The target is a bacterial protein annotated as having membrane fusogenic activity, possibly a single domain of it: MASVAEFIELRESIEALAGQITLSVKNKAVQDSKDRLEEANRKLETLKSMVASDVQVIVADRLSRQLTGLSAKVETMAAKKPARKTAAKKKEPGATG

The starting antibody Fv (H: heavy, L: light, each numbered sequentially; unprefixed residues are the target's): VH: EVQLVESGGSVVQPGRALRLSCAASGITFKDYFMYWVRQAPGKGLEWLGVIFREGGYTYYADSVKGRFTISRDNSKNTLYLQMNSLRIEDTAVYYCAKMAYTKGSRGYAMDVWGQGTTVTVSS VL: QSVLTQPRSVSGSPGQSVTISCTGTSSDVGYLKYVSWYQQHPGKAPKFMIYDATKRASGVPDRFSGSKSGNTASLIISGLQAEDEADYYCSSGDFPLVWVFGGGTQLTVL

Predicted starting complex, target first:
């Protein structure tokens, strides 16, 4: 089994990603938020595979709930800006004739 | 050989209480989450709850929350299910099961099951 | 009721292949996590067959396999044998706190 130190390092890495996702959501950076969330979830699965004690299970569960909450925020943010690429339509002023 | 043996099942009237036991052998019992699962006659499996290795944390299915209590005594390698306020719909074979592995994604299953003990709630 | 839907019954002849499906019924949170499969012969306790959707438990023959795609997991039994006649249950849960079982599938070997 991985050491307690390895568990702590991975937990801290996930927590750092969660903070970065929070900031990316505030900055409305949809793709950055999605990319960081994917990395955080991958690391969370690795963390879950390392648990050896009840305390570690509780910590992994807490992080899982935190990332689920962030996923909902990313999804909500992405839904409010569905078509950045289509917002570039230009309209020329009409001539009254 | 890993073995789980349930006991304590009987015929009881509605409103009564009953305690089931599950004796474990062939494993380091304290290292495993333990589960209770039941099966009503002619019906499927219903997960009831889990108790953590040290016994300080439990989680229950909504159908039994507040009426059933899971506990364990690691010095006796024994898991318990205290069933209060029994109802006719609690009639079932009750199984205990252990977490498949102590670590990793492999542990997300129930690999050893007892033979079951029958509880009949009848007036 | 169960959030995992299985067919009530399936059947096959010796030597054929059968597939038993397990589909999450909740659209908002219905993705399957940590799927396992159990075999139950009449009057017996369930037997652990597959974990993590695709991995065989120790001692389970190669003709049993599992797969998962989207919100559906499958148990595939190839080279069907008479002793495979049993009920089969899928189970899914989130680590390690909450589990649910599918309603079960009765496999008949003709």

All structures and binding effects here, however plausible, are computed predictions rather than measurements.

If L:Y31L and L:L32F are introduced, predicted binding improves. Neither original CDR-L1 residue holds a steady contact. In a shifted pose, both replacements pack against Leu37 and Asn41, and L:Phe32 also reaches Leu44, Leu67 and Ser71, a largely nonpolar patch that plausibly suits its ring. H:Arg106 gains a salt bridge to Glu45. This candidate becomes the reference.

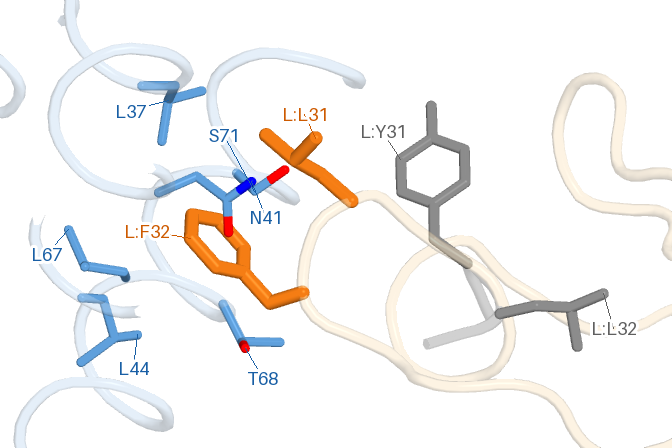
L:Y31L and L:L32F beside Leu37, Asn41, Leu44, Leu67 and Ser71, with old side chains gray, new ones orange and target residues blue. Each close-up shows one of several predicted models, with close polar atoms joined by dashes; only those that persist from model to model count as bonds in the text.

Upon L:D94F and L:F95Y, the complex is predicted to form far less readily. In the reference, CDR-L3's L:Asp94 lies near the like-charged Asp61, while L:Phe95 packs against Lys48 and Val51. Removing a possible repulsion looks attractive, but no reliable pose emerges to show what the new rings do.

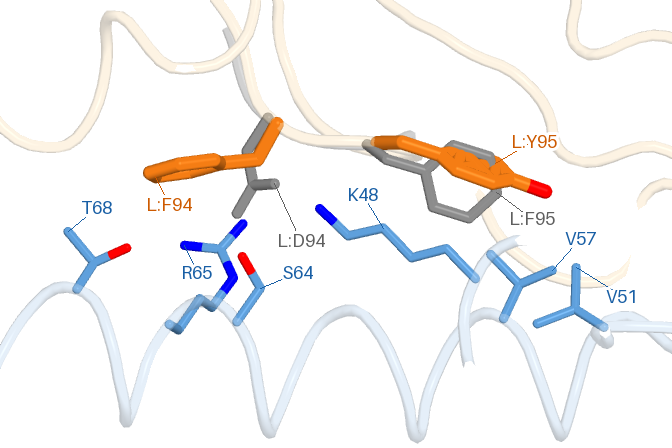
L:D94F and L:F95Y overlaid on the earlier pose, near Lys48, Val51 and Arg65.

H:M99G with H:K103Y renders the binder more potent in the prediction. H:Lys103 has no stable partner, whereas H:Tyr103 lies along Val51, Ala52, Ser53, Asp54 and Val57 and hydrogen bonds to Asp54, including its backbone. Offering both a broad ring and a hydroxyl, tyrosine seems well matched to this loop and the adjoining helix. H:99 makes no steady contact either way, though it could affect CDR-H3's shape. Both mutations join the reference.

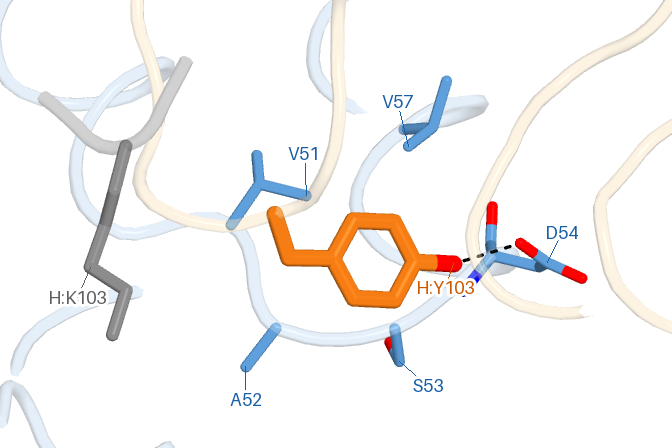
H:K103Y against Val51, Ala52, Ser53, Asp54 and Val57.

With H:R106P and L:V98W, the modelled complex seems far more loosely bound. Proline forfeits H:Arg106's salt bridge to Glu45. L:Trp98 reaches Arg65, which the valine does not, but the pose moves and CDR-L1 loses packing on Leu37 and Asn41. The reference stands.

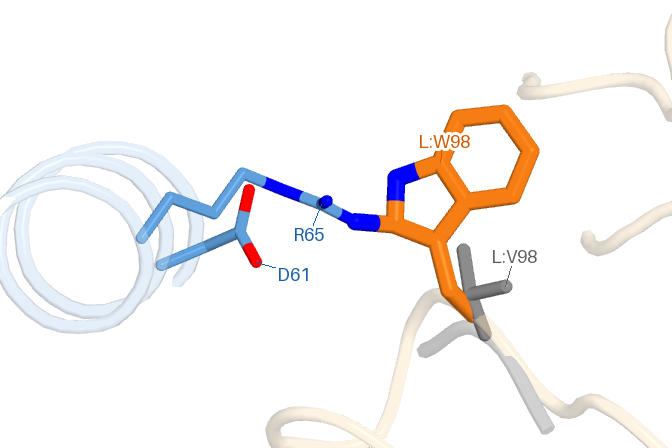
L:V98W near Asp61 and Arg65.

Predicted binding after H:R106L and L:L31P is much weaker. H:Leu106 only grazes Lys48 and Ser49 and cannot pair with Glu45, while L:Pro31 gives up the leucine's packing on Asn41. The lost salt bridge is again a suspect, although proline may also distort CDR-L1.

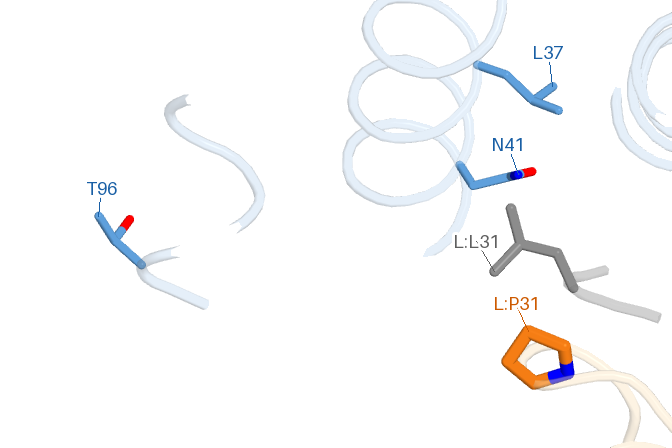
L:L31P near Leu37 and Asn41.

For the H:Y108F and L:D94S variant, predicted affinity falls sharply relative to the reference. H:Tyr108 only brushes Lys48, L:Asp94 sits near Asp61, and neither replacement holds a contact. L:Leu97 also slips off Val57, but these small changes hardly explain so large a drop.

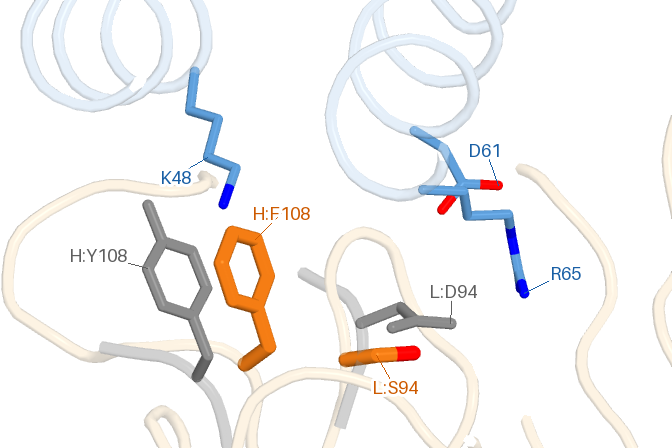
L:D94S and H:Y108F near Lys48, Asp61 and Arg65.

If H:Y103K and L:D94N are introduced, predicted binding is severely impaired, and no dependable pose remains. Restoring lysine removes the ring and hydroxyl that engage Val51 through Asp54. Earlier designs do dock with H:Lys103, however, so neutralizing L:Asp94, or the glycine now at H:99, may also matter.

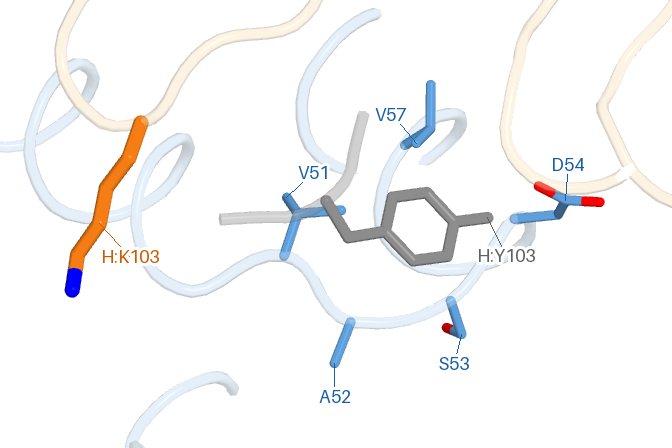
H:Y103K overlaid on the earlier pose, beside Val51 through Asp54 and Val57.

Upon H:Y103M and L:F32V, the modelled complex forms much less readily. Methionine keeps only Ala52 among the tyrosine's partners and lacks its hydrogen bonds to Asp54. L:Val32, probably too short, loses the phenylalanine's whole patch, and the pose shifts. Two aromatic contacts go together, so their costs cannot be separated.

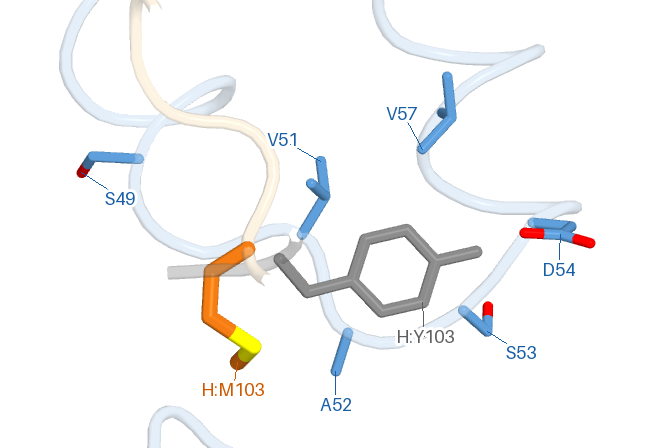
H:Y103M beside Ala52, Ser53 and Asp54.

L:D94Y with L:L97A renders the binder less potent in the prediction. L:Tyr94 trades proximity to Asp61 for packing on Arg65 and Thr68, but L:Ala97 loses the leucine's hold on Val57 and Asp61. The new packing apparently fails to make up for what is removed.

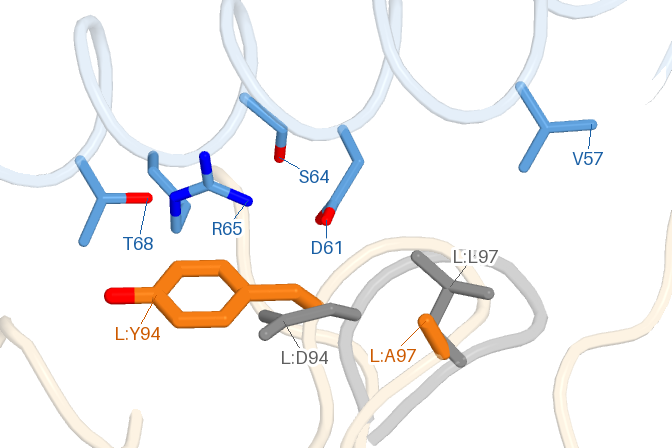
L:D94Y and L:L97A near Val57, Asp61, Arg65 and Thr68.

With L:S26D and L:L97R, the modelled complex seems more tightly bound. Where leucine packs on Val57 and Asp61, L:Arg97 forms a salt bridge with Asp61 and lies against Arg65 despite their shared charge. L:Asp26 drops the serine's hydrogen bond to Glu75. The pose shifts: CDR-L1 loses packing on Leu37 and Asn41, while H:Arg53 and H:Glu54 gain contact with Asp54, and H:Tyr101 with Val57. Charge pairing at Asp61 plausibly helps, though it is not tested alone. This candidate is the new reference.

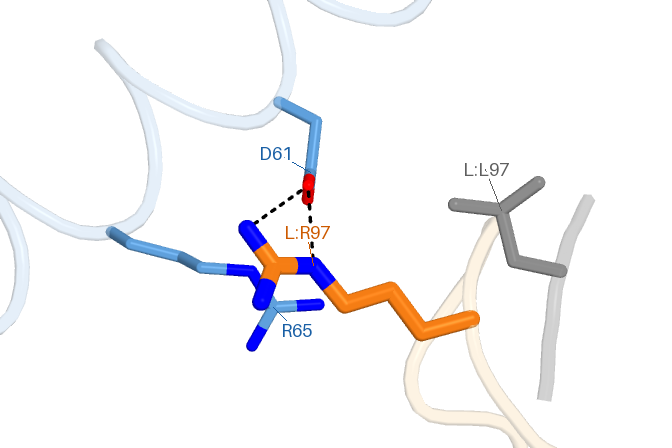
L:L97R beside Asp61 and Arg65.

Predicted binding after H:F33V and H:Y57N is weaker. H:Val33 no longer reaches Val57 as the phenylalanine does. H:Asn57 keeps Ile58 and hydrogen bonds to the Asp54 backbone, but lacks the tyrosine's packing on Asp54 and Val55. As the pose moves, H:Phe52 also leaves Asp54 and Ile58. New polar contacts seem a poor exchange for rings over this partly hydrophobic helix.

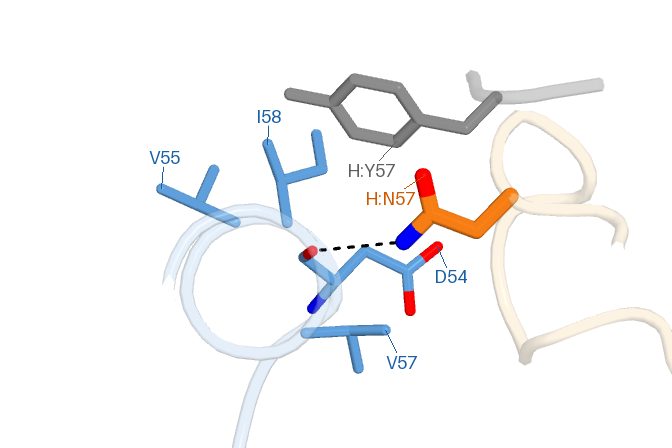
H:Y57N beside Asp54, Val55, Val57 and Ile58.

For the L:D94S and L:P96I variant, predicted affinity drops steeply. In the current reference, L:Asp94 forms a salt bridge with Arg65; serine instead hydrogen bonds to Asp61. L:Ile96 retains the proline's contacts with Val57 and Asp61, but L:Arg97 loses its packing on Arg65. The missing charge or the loss of proline's rigidity could be responsible.

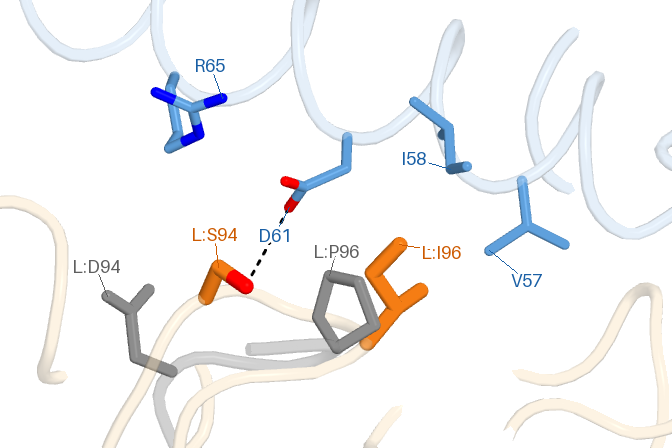
L:D94S and L:P96I near Val57, Asp61 and Arg65.

If H:F33P and H:G104L are introduced, predicted binding is greatly impaired. H:Pro33 loses Val57, which H:Leu104 now touches, whereas the glycine only skims Lys48, Ser49 and Val51. The pose shifts and CDR-H2 changes its grip, with H:Phe52 leaving Ile58 and H:Arg53 losing its backbone hydrogen bond to Asp54. Covering Val57 from another loop appears insufficient.

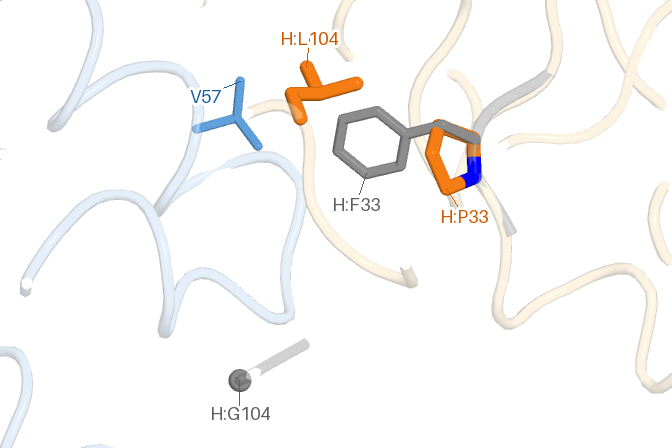
H:F33P and H:G104L near Val57.

Upon H:E54K and H:Y57R, the complex is predicted to form far less readily, with no trustworthy pose. Positive charges near Asp54 might seem ideal, especially in place of a glutamate. Yet H:Glu54 packs on Asp54 and makes a backbone hydrogen bond to it, and H:Tyr57 covers Asp54, Val55 and Ile58. Close fit may matter more here than net charge.

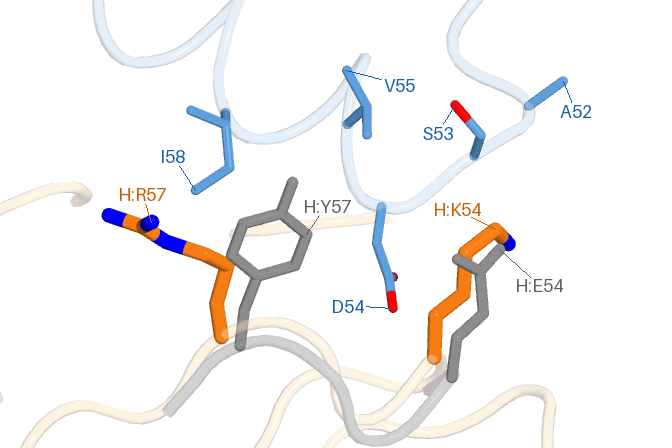
H:E54K and H:Y57R overlaid on the earlier pose, near Asp54, Val55 and Ile58.

H:Y103L with H:R106K renders the binder much less potent in the prediction, leaving its placement uncertain. Leucine cannot supply the tyrosine's hydrogen bonds to Asp54. Lysine keeps the charge but may not reproduce H:Arg106's combination of a salt bridge to Glu45, a hydrogen bond to that residue's backbone and packing on Lys48.

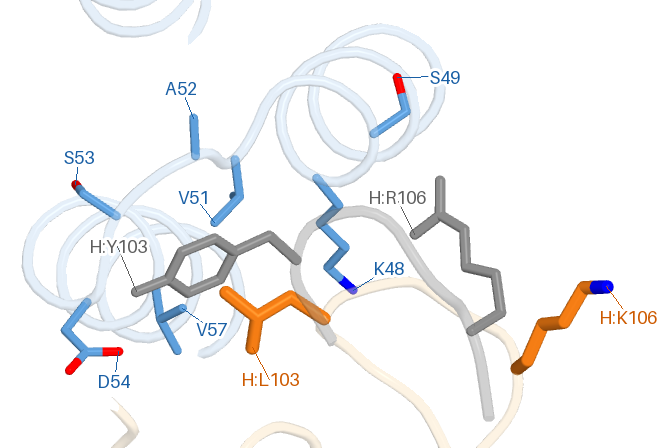
H:Y103L and H:R106K overlaid on the earlier pose, near Lys48, Val51 and Asp54.

With H:E54N and L:R97E, the modelled complex seems far more loosely bound and has no convincing pose. Asparagine removes a like charge next to Asp54, but L:Glu97 replaces Asp61's salt-bridge partner with another acid. Repulsion there is a reasonable explanation, even with Arg65 nearby, though H:Glu54's contacts may be missed too.

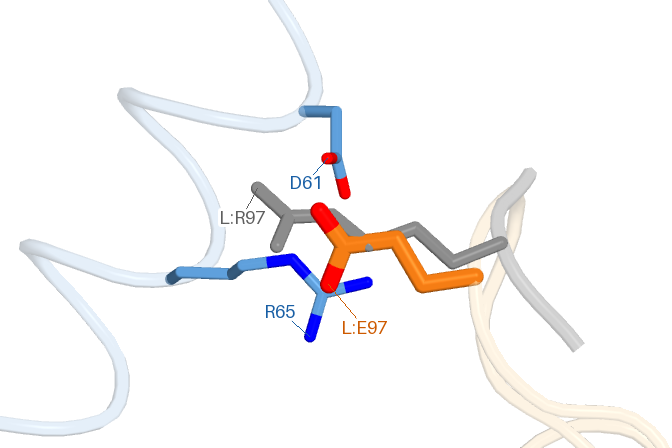
L:R97E overlaid on the earlier pose, beside Asp61 and Arg65.

Predicted binding after H:F33Y and L:Y34R is much weaker, with no reliable docking. H:Phe33 rests on Val57, where an added hydroxyl may be hard to accommodate. L:Tyr34 only just meets Lys48, which an arginine could repel. Either mutation could account for the result.

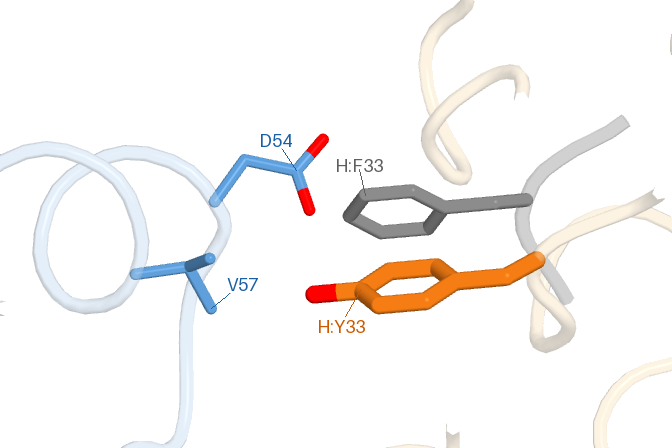
H:F33Y near Asp54 and Val57.

For the H:R53H and H:Y57F variant, predicted affinity falls far below the reference, and the pose is unresolved. H:Arg53 makes a backbone hydrogen bond to Asp54, and H:Tyr57 packs on Asp54, Val55 and Ile58. Histidine could in principle keep the former and phenylalanine the latter, so the contacts leave this unexplained; the lost charge or hydroxyl may matter.

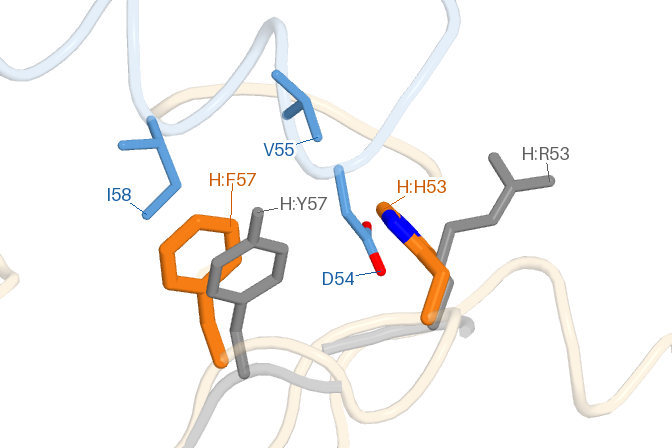
H:R53H and H:Y57F overlaid on the earlier pose, near Asp54, Val55 and Ile58.

The best design carries H:M99G, H:K103Y, L:S26D, L:Y31L, L:L32F and L:L97R. It is predicted to bind far better than the starting Fv, with a confidently modelled interface: VH: EVQLVESGGSVVQPGRALRLSCAASGITFKDYFMYWVRQAPGKGLEWLGVIFREGGYTYYADSVKGRFTISRDNSKNTLYLQMNSLRIEDTAVYYCAKGAYTYGSRGYAMDVWGQGTTVTVSS VL: QSVLTQPRSVSGSPGQSVTISCTGTDSDVGLFKYVSWYQQHPGKAPKFMIYDATKRASGVPDRFSGSKSGNTASLIISGLQAEDEADYYCSSGDFPRVWVFGGGTQLTVL

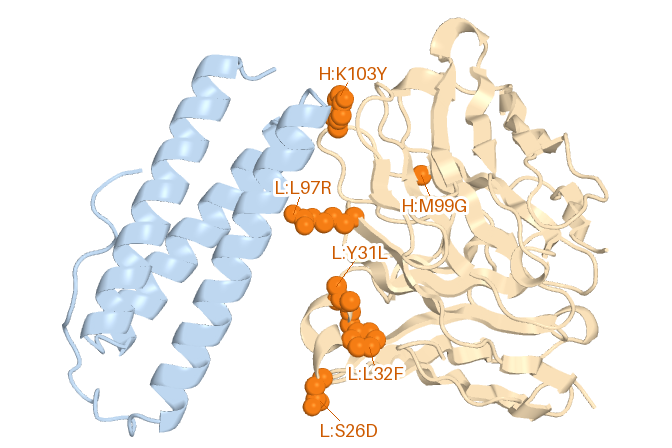
The final complex, with the target pale blue, the binder pale orange and side chains that differ from the start as orange spheres.

The predictions favor an aromatic cover over the target's Val51 to Ile58 stretch. H:Tyr103 spans the loop and hydrogen bonds to Asp54, H:Phe33 and H:Tyr101 meet Val57, and H:Phe52 and H:Tyr57 reach Ile58. H:Arg53 and H:Glu54 add backbone hydrogen bonds to Asp54, and L:Pro96 packs on Val57 and Asp61. Around this core they favor matched charges: arginine at H:106 for Glu45, arginine at L:97 for Asp61 and aspartate at L:94 for Arg65. The patch reached earlier by L:Leu31 and L:Phe32 is absent from the final interface.

The predictions disfavor shrinking the core rings, replacing H:Tyr103, H:Arg106 or L:Asp94, and putting an acid at L:97. Nearby like charges are not automatically worth removing, since every candidate that replaces H:Glu54 or L:Asp94 fares worse. All mutations are tested in pairs, so these preferences for single positions remain inferences.